# Reading a nanobody interface on a YaeQ family protein

An arginine sits on a loop of the target, a YaeQ family protein from Pseudoalteromonas, offering a positive charge in a site that also includes two phenylalanines. The structures and binding effects described here are all model predictions, and experiments could show otherwise.

Target sequence: MADLFVFKVRMNIADLFHHAHHQEVFTAALQKAETLEHFVLKLIGFCGLSYLDNVHWLGVREKNQPDVWLENALGQIDVALYVGEPSLSELQKYRKHANKVVCLVADADAWYKDLAPHLIAMQDIRIFSLSADFVSQLAGALSRSLHWDVVIDNGVISVSDKADYYQSEIIKLH

Starting nanobody: EVQLVESGGGLVQAGGSLRLSCVASGIDLRLHLLAWYRQPPGNERDWVATIIGTSTDYADSVKGRFTVSRDNAKNTLYLQMNSLEPEDTATYYCWDHAHEIWGQGTLVTVSS

The predicted pose of the binder on its target:
């Protein structure tokens, strides 16, 4: 019986910027009302932080909780990663609970253009954008048993599954 | 507005077959987790089948007899039901995970 849709995930991650190569094997549930694009971006956000120990992400989603986060030795949230396009009001809330806030978006030029004037003084926020086509292609190709070979190199993320190869620039907007 | 509309239910003899359809508007079914549920008379809704991307999954009670599929060009989800048994009698609903919406349901009655 499947009360919650669960992915069996295996990822081989080569993060060449951080000189890390490791394998991650886990199960991940699709959260209530979560889109497949959000889930893909969450996996990618995890890949980007997984070279570090103490990365958290596989829990029941609570209001304002980050999709992926890193705790420091004192148990404080050092980095909080959110998938999506938060409002300025939401960003102000997120900043109160983490030392650094990362937003991971797909093709969000209009959202960022409206937001950018308000972010000039906010050095604790970083925004990364991926190609919407890349995210949609991965979302449409998801299967219950997921096997990704992931390479992060020179501002590009590449994902290979059993059948195909997908690639996107990682654009730093802020 | 996102909308799901089921059809294809009816009265069928035990051992027979029926194909249900669920036509969607306002969403691209290709990019969504979709499911069939059924509600037997006087009981709770039970999960029947799920389709996501290239994966399908089925309740043990229907495995091998039911097949879920979709036609992306028609934005339609299907449930092919074979070797029907009286205990398959239920109102069948399609469901979209991302919007948490149900269709109106279509009644299937399997007579012995």
């Amino acid at each position: 019986m499947a009360d919650l849709f669960v992915f069996k995930v295996r990822m081989n991650i080569a993060d060449l910027f951080h000189h890390a190569h490791h394998q991650e094997v886990f199960t991940a549930a699709l959260q209530k009302a979560e889109t497949l694009e959000h889930f893909v971006l969450k996996l990618i956000g995890f890949c980007g932080l997984s070279y570090l120990d103490n990365v958290h992400w596989l829990g029941v989603r609570e209001k304002n909780q980050p999709d992926v986060w890193l705790e420091n030795a004192l148990g404080q949230i050092d980095v909080a990663l959110y998938v999506g396009e938060p409002s300025l009001s939401e960003l102000q809330k997120y900043r109160k609970h983490a030392n650094k806030v990362v937003c991971l978006v797909a093709d969000a030029d209009a959202w960022y253009k409206d937001l950018a004037p308000h972010l000039i003084a906010m050095q604790d926020i970083r925004i990364f954008s991926l190609s919407a086509d890349f995210v949609s292609q991965l979302a449409g190709a998801l299967s219950r048993s997921l096997h990704w070979d992931v390479v992060i190199d020179n501002g590009v993320i590449s994902v290979s599954d059993k059948a195909d190869y997908y690639q996107s620039e990682i654009i730093k907007l802020h | 507005e996102v909308q799901l509309v089921e059809s294809g239910g009816g009265l069928v003899q035990a051992g027979g077959s029926l194909r249900l359809s669920c036509v969607a508007s306002g969403i691209d079914l290709r990019l969504h987790l979709l499911a069939w549920y059924r509600q037997p008379p006087g009981n709770e809704r039970d999960w029947v089948a799920t389709i996501i991307g290239t994966s399908t999954d089925y309740a043990d009670s229907v495995k091998g007899r039911f097949t879920v599929s979709r036609d992306n060009a028609k934005n339609t989800l299907y449930l092919q039901m074979n070797s029907l048994e009286p205990e398959d009698t239920a109102t069948y609903y399609c469901w979209d995970h991302a919007h948490e919406i149900w269709g109106q349901g279509t009644l299937v009655t399997v007579s012995s």

Numbering runs sequentially along each chain and follows no antibody scheme. Each variant is built on the parent, the best design so far.

At the start, the binder's CDR2 loop reaches from the target's F5 and F7 to its L142, S143 and R144. CDR3 lies along the target loop from L30 to T35, and CDR1 rests against target F5 and L30.

## The contacts of the three binding loops

Does L31I+L33F leave the binder's affinity intact? No, predicted affinity drops. In the parent, binder L33 lies against target F5 and L30, while binder L31 grazes the helical target residues L36, E37, S136 and G140. The variant cannot be placed reliably, so its contacts are unknown. Both edits keep a hydrophobic side chain, which suggests a problem of shape, from either the larger ring at 33 or the shifted branch at 31.

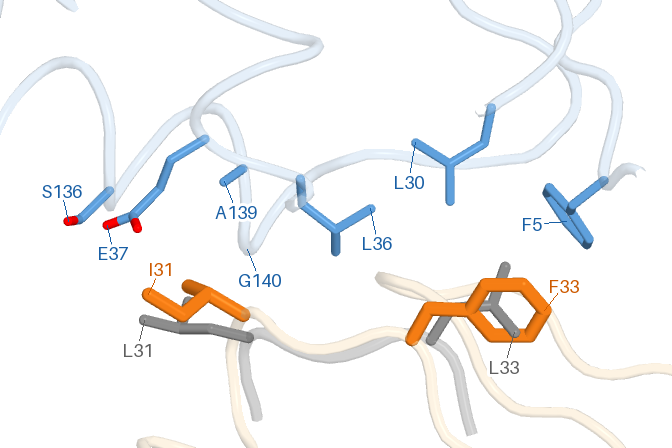
L31I+L33F is shown near target F5, L30, L36 and E37, with old side chains gray, new ones orange and target residues blue. Throughout, dashed lines are the polar contacts of just the one model drawn; the text follows the consensus of the predictions, so the two can differ.

Does the D57S+A98P variant still hold onto the target as well as before? No, it is predicted to hold on less well. Binder D57 forms a salt bridge with target R144 in the parent, and binder A98 rests on target T35. Serine has no charge to offer the arginine, and proline restricts the CDR3 backbone. Either could explain why no dependable pose emerges.

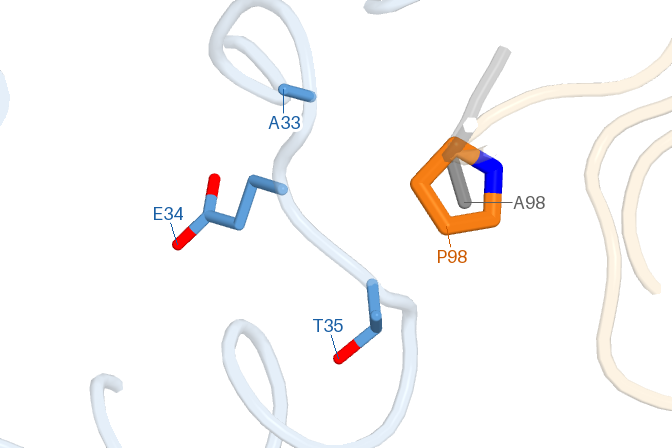
The binder's A98P edit is shown beside target A33, E34 and T35.

Does the S55R+D57P variant retain, exceed or fall short of the parent's binding? It falls short in the prediction. The parent's S55 lies against target S143 and R144 and hydrogen bonds to the arginine's backbone. The edits put a positive side chain beside that arginine while removing its acidic partner, binder D57. Repulsion is plausible, although the variant's placement is too uncertain to show it.

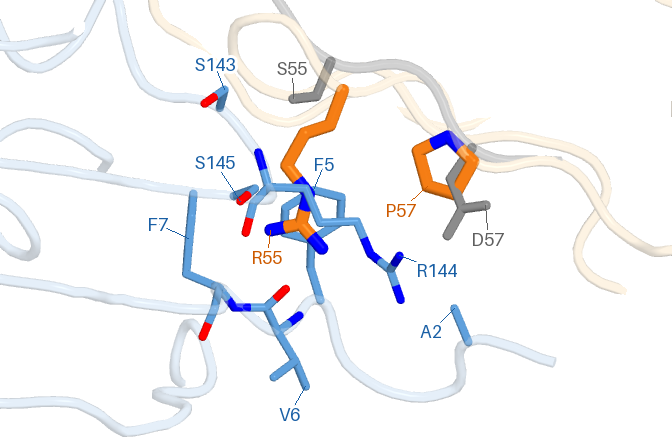
S55R+D57P is laid onto the parent's pose, near target F5, S143 and R144.

In the computational model, does T50S+E100F tighten or loosen the complex? It loosens the modelled complex. The parent's T50 touches target F5, and its E100 lies along target K32 and A33, forming a salt bridge with the lysine. Serine gives up a methyl group, and phenylalanine puts a rigid, nonpolar ring where a flexible, polar chain sat. With no settled pose, the two effects cannot be separated.

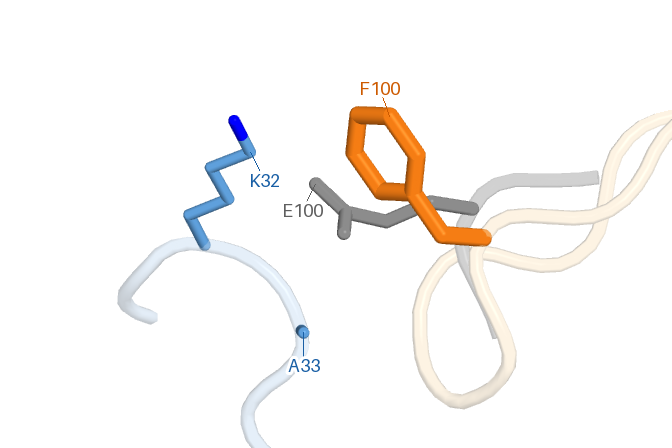
The binder's E100F edit is shown with target K32 and A33.

Is L34F+T54P worth making in the binder? Probably not, since binding is predicted to fall. Binder L34 has no lasting contact with the target, but binder T54 makes a backbone-to-backbone hydrogen bond with target L142. Proline lacks an amide hydrogen and may break or distort that pairing, while a larger residue at 34 could disturb the nanobody's own packing. The variant yields no trustworthy arrangement to decide between them.

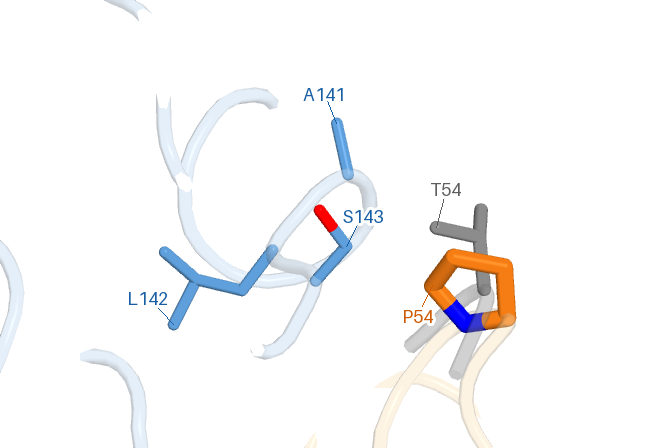
The binder's T54P edit is shown next to target A141, L142 and S143.

## The phenylalanine patch and the arginine loop

Does I52L+H97Y preserve the binder's affinity? No, computed affinity declines. The parent's I52 sits against target F5, F7 and L36. Its H97 nestles against target L30, K32 and A33 and hydrogen bonds to the backbone of Q31, A33 and E34. The longer tyrosine probably cannot reproduce those bonds, but the variant has no clear pose, and leucine's different branching may also contribute.

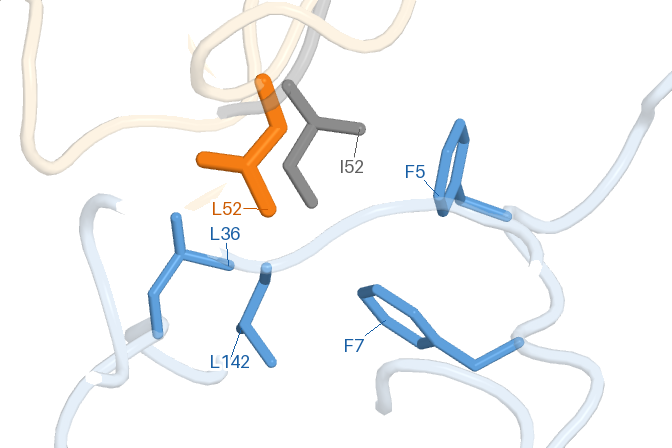
I52L is overlaid on the parent's pose, among target F5, F7, L36 and L142.

Does the variant with D57P alone hold onto the target as well as the parent? No, its predicted hold is weaker. The salt bridge from binder D57 to target R144 is no longer possible, and the model finds no convincing placement. This single edit shows that the position matters, though the cost could come from the lost charge, proline's backbone constraint or both.

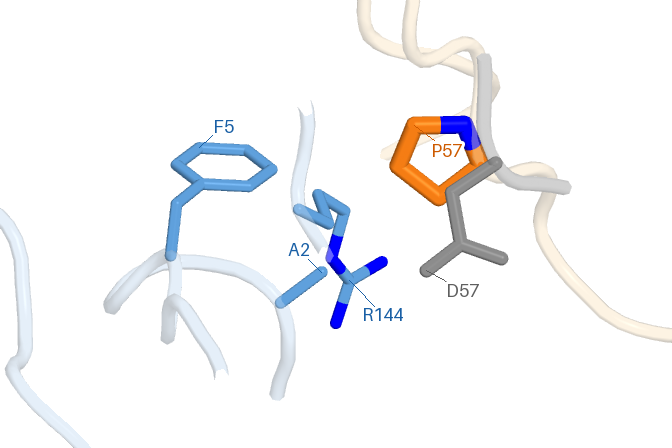
The binder's D57P edit is shown with target A2, F5 and R144.

Does L31M+I52F+G53L+D57E match, beat or trail the parent's binding? It is predicted to trail it. Binder I52 already meets the target's hydrophobic patch, binder G53 skims target G140 and L142, and binder L31 brushes the target helices. Phenylalanine and leucine may crowd CDR2, while glutamate keeps the charge facing target R144 but lengthens its reach. No reliable pose singles out a cause, and the starting design remains the parent.

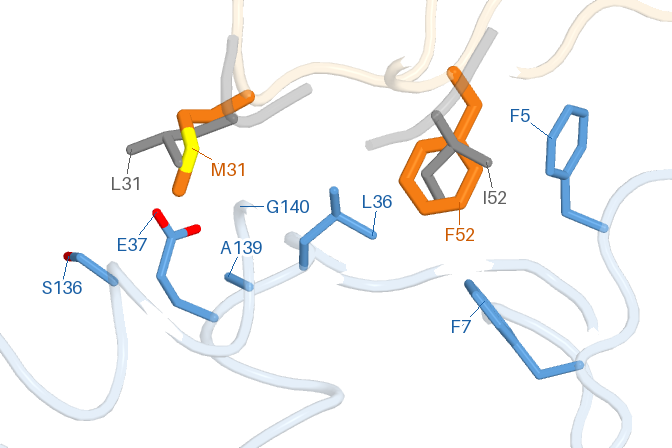
I52F and L31M are shown near target F5, F7, L36, E37 and S136.

Would L29V+T54I be worthwhile? Probably, yes, as a gain in binding is predicted. Binder I54 keeps the backbone hydrogen bond with target L142 and adds packing against target A141 and S143. Isoleucine branches at the beta carbon as threonine does, so it may preserve the backbone shape while offering more nonpolar surface. Binder position 29 makes no stable target contact before or after, though an indirect effect is possible. Both edits are carried forward.

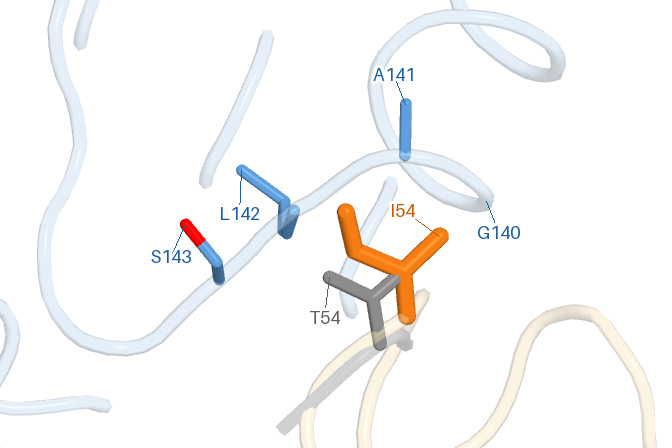
The binder's T54I edit is shown against target G140, A141, L142 and S143.

Is H32Y+L33P+I54L+S55Y worth adding? Probably not, because binding is predicted to fall sharply. In the parent, H32 grazes target L36, L33 meets target F5 and L30, and I54 and S55 hydrogen bond to the backbone of the target's arginine loop. Proline could distort CDR1, leucine gives up beta branching, and tyrosine may be too large at 55. These remain guesses, since the variant has no well-defined pose.

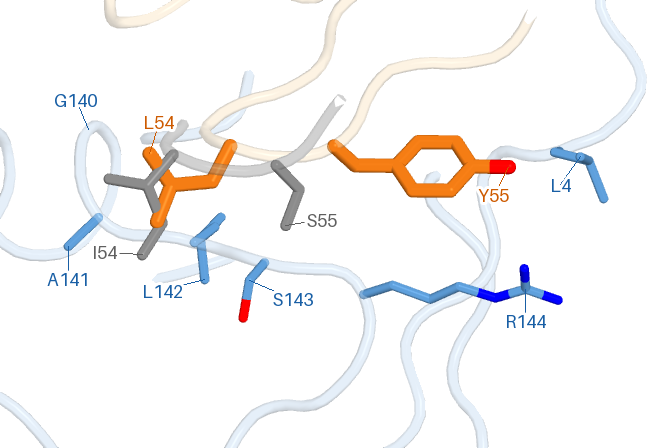
I54L and S55Y are shown beside target A141, L142, S143 and R144.

Does R30Q+T50I+W95V+A98V leave affinity intact? No, predicted affinity drops steeply. The parent's T50 rests on target F5, which its W95 also brushes; its R30 skims target G140, and its A98 meets target T35. The edits reshape the surface facing target F5 and add bulk beside target T35. Either change might spoil the fit, but the model cannot position this variant with any certainty.

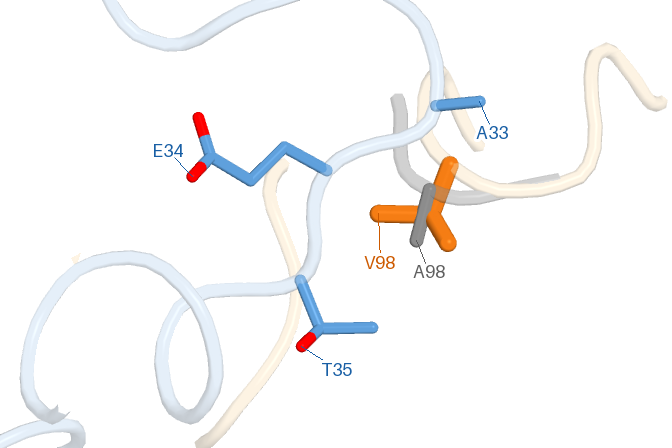
The binder's A98V edit is shown near target A33, E34 and T35.

Does the I52V variant still hold onto the target as well as before? Yes, and it is predicted to hold far better. In this parent, I52 contacts target F7 and L36, whereas V52 contacts target F5 and L36. Binder L31 also gains packing against target A139. Valine keeps the beta branch with one carbon fewer, which may let the neighbouring loops settle closer to the target. The gain belongs to this edit alone, and the variant becomes the parent.

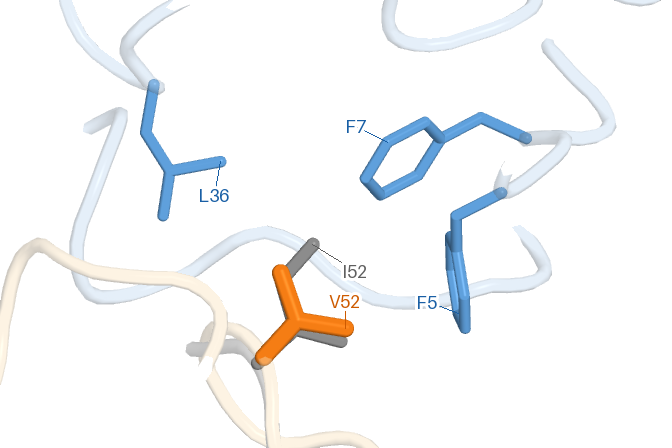
The binder's I52V edit is shown among target F5, F7 and L36.

## The target loop facing CDR3

Does R30N+S55Y+H97D+A98L retain, exceed or fall short of the parent's binding? It falls far short in the prediction. The parent's H97 lies against target L30, K32 and A33 and bonds to the backbone of Q31 and E34, a fit that the shorter, negative aspartate is unlikely to copy. Large side chains also replace binder S55, beside target S143, and binder A98, beside target T35. Without a credible pose, no single edit can be blamed.

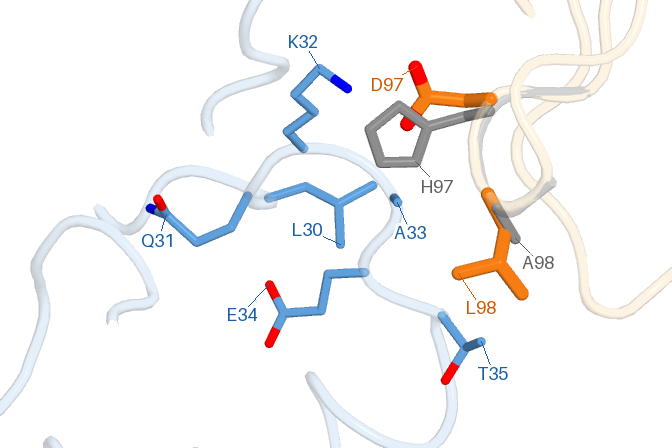
H97D and A98L are laid onto the parent's pose along target L30 through T35.

Does G53I+T56D+H97M+E100Y tighten or loosen the modelled complex? It loosens it greatly in the model. Methionine cannot supply the ring hydrogen bonds of binder H97, and tyrosine cannot replace the salt bridge from binder E100 to target K32. Isoleucine may also crowd the spot where binder G53 skims target A139, G140 and L142. Any benefit from an acid at 56, near target R144, is apparently outweighed, and the variant's placement stays unresolved.

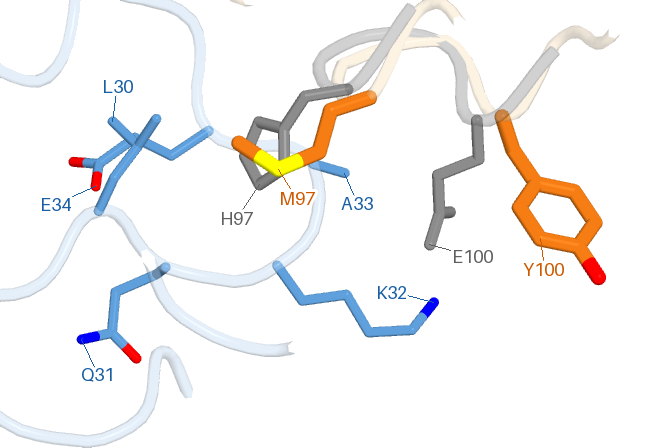
H97M and E100Y are superimposed on the parent's pose beside target L30 through E34.

## The helices and the surroundings of the arginine

Is L31T+H32S+H99S+E100Q worth making? Probably, yes, with stronger binding expected. Where binder L31 only presses against target E37, T31 hydrogen bonds to it and still touches target S136 and A139. Binder Q100 stays against target K32 and A33 without the salt bridge, so that charge pair is dispensable here. Binder position 32 still grazes target L36, and position 99 still has no steady partner.

Elsewhere, binder R30 gains a hydrogen bond to the backbone of target S136, binder V52 meets target F7, and binder S55 leans on target R144, while binder L33 loses target L30. A better polar match to the helices may explain the gain, but no edit is isolated. All four are carried forward.

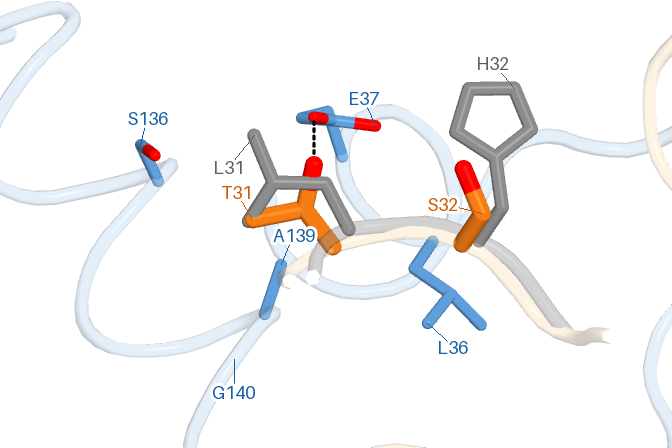
L31T and H32S are shown near target L36, E37, S136 and A139.

Does T50D+I54V leave the binder's affinity unchanged? No, predicted affinity actually increases. Binder D50 keeps threonine's contact with target F5 and adds a salt bridge to target R144, which also pairs with binder D57. Binder V54 preserves the packing on target A141 and S143 and the backbone bond with L142, and the binder's framework residue W47 now touches target A2. The new charge pair is the likeliest explanation, though it is not tested alone. Both edits are kept.

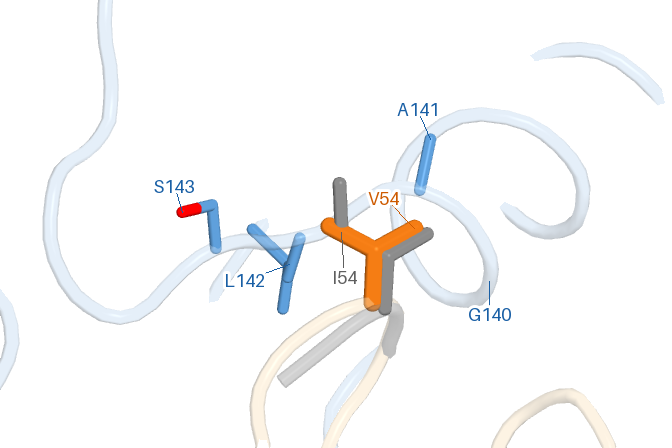
The binder's I54V edit is shown beside target G140, A141, L142 and S143.

## The whole interface

This last variant is the best design overall, with a confidently modelled interface and far better predicted binding than the start. It carries L29V+L31T+H32S+T50D+I52V+T54V+H99S+E100Q.

Final nanobody: EVQLVESGGGLVQAGGSLRLSCVASGIDVRTSLLAWYRQPPGNERDWVADIVGVSTDYADSVKGRFTVSRDNAKNTLYLQMNSLEPEDTATYYCWDHASQIWGQGTLVTVSS

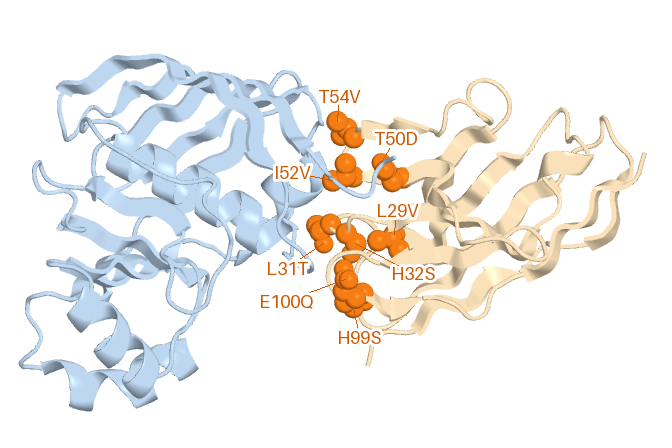
The whole final complex is shown with the target pale blue, the binder pale orange and the side chains that differ from the start as orange spheres.

Around target R144, the predictions favor aspartates at binder positions 50 and 57 and a small serine at 55 that bonds to the loop's backbone. They favor beta-branched hydrophobic residues nearby: valine at 52, which finally touches target F7, L36 and R144, and valine or isoleucine at 54, where the backbone pairs with target L142. Target F5 is covered by binder L33, D50, W95 and H97.

Along the target loop from L30 to T35, the favored binder keeps histidine at 97 for backbone hydrogen bonds, alanine at 98 and a flexible polar residue at 100, which need not be charged. At the helices, it offers hydrogen bonds from R30 to target S136 and from T31 to target E37.

The predictions disfavor prolines in the contacting loops, replacement of binder H97, and bulkier side chains at binder positions 52, 53, 55 and 98. Apart from D57P, these cautions rest on combined edits, so they are less certain for any one position.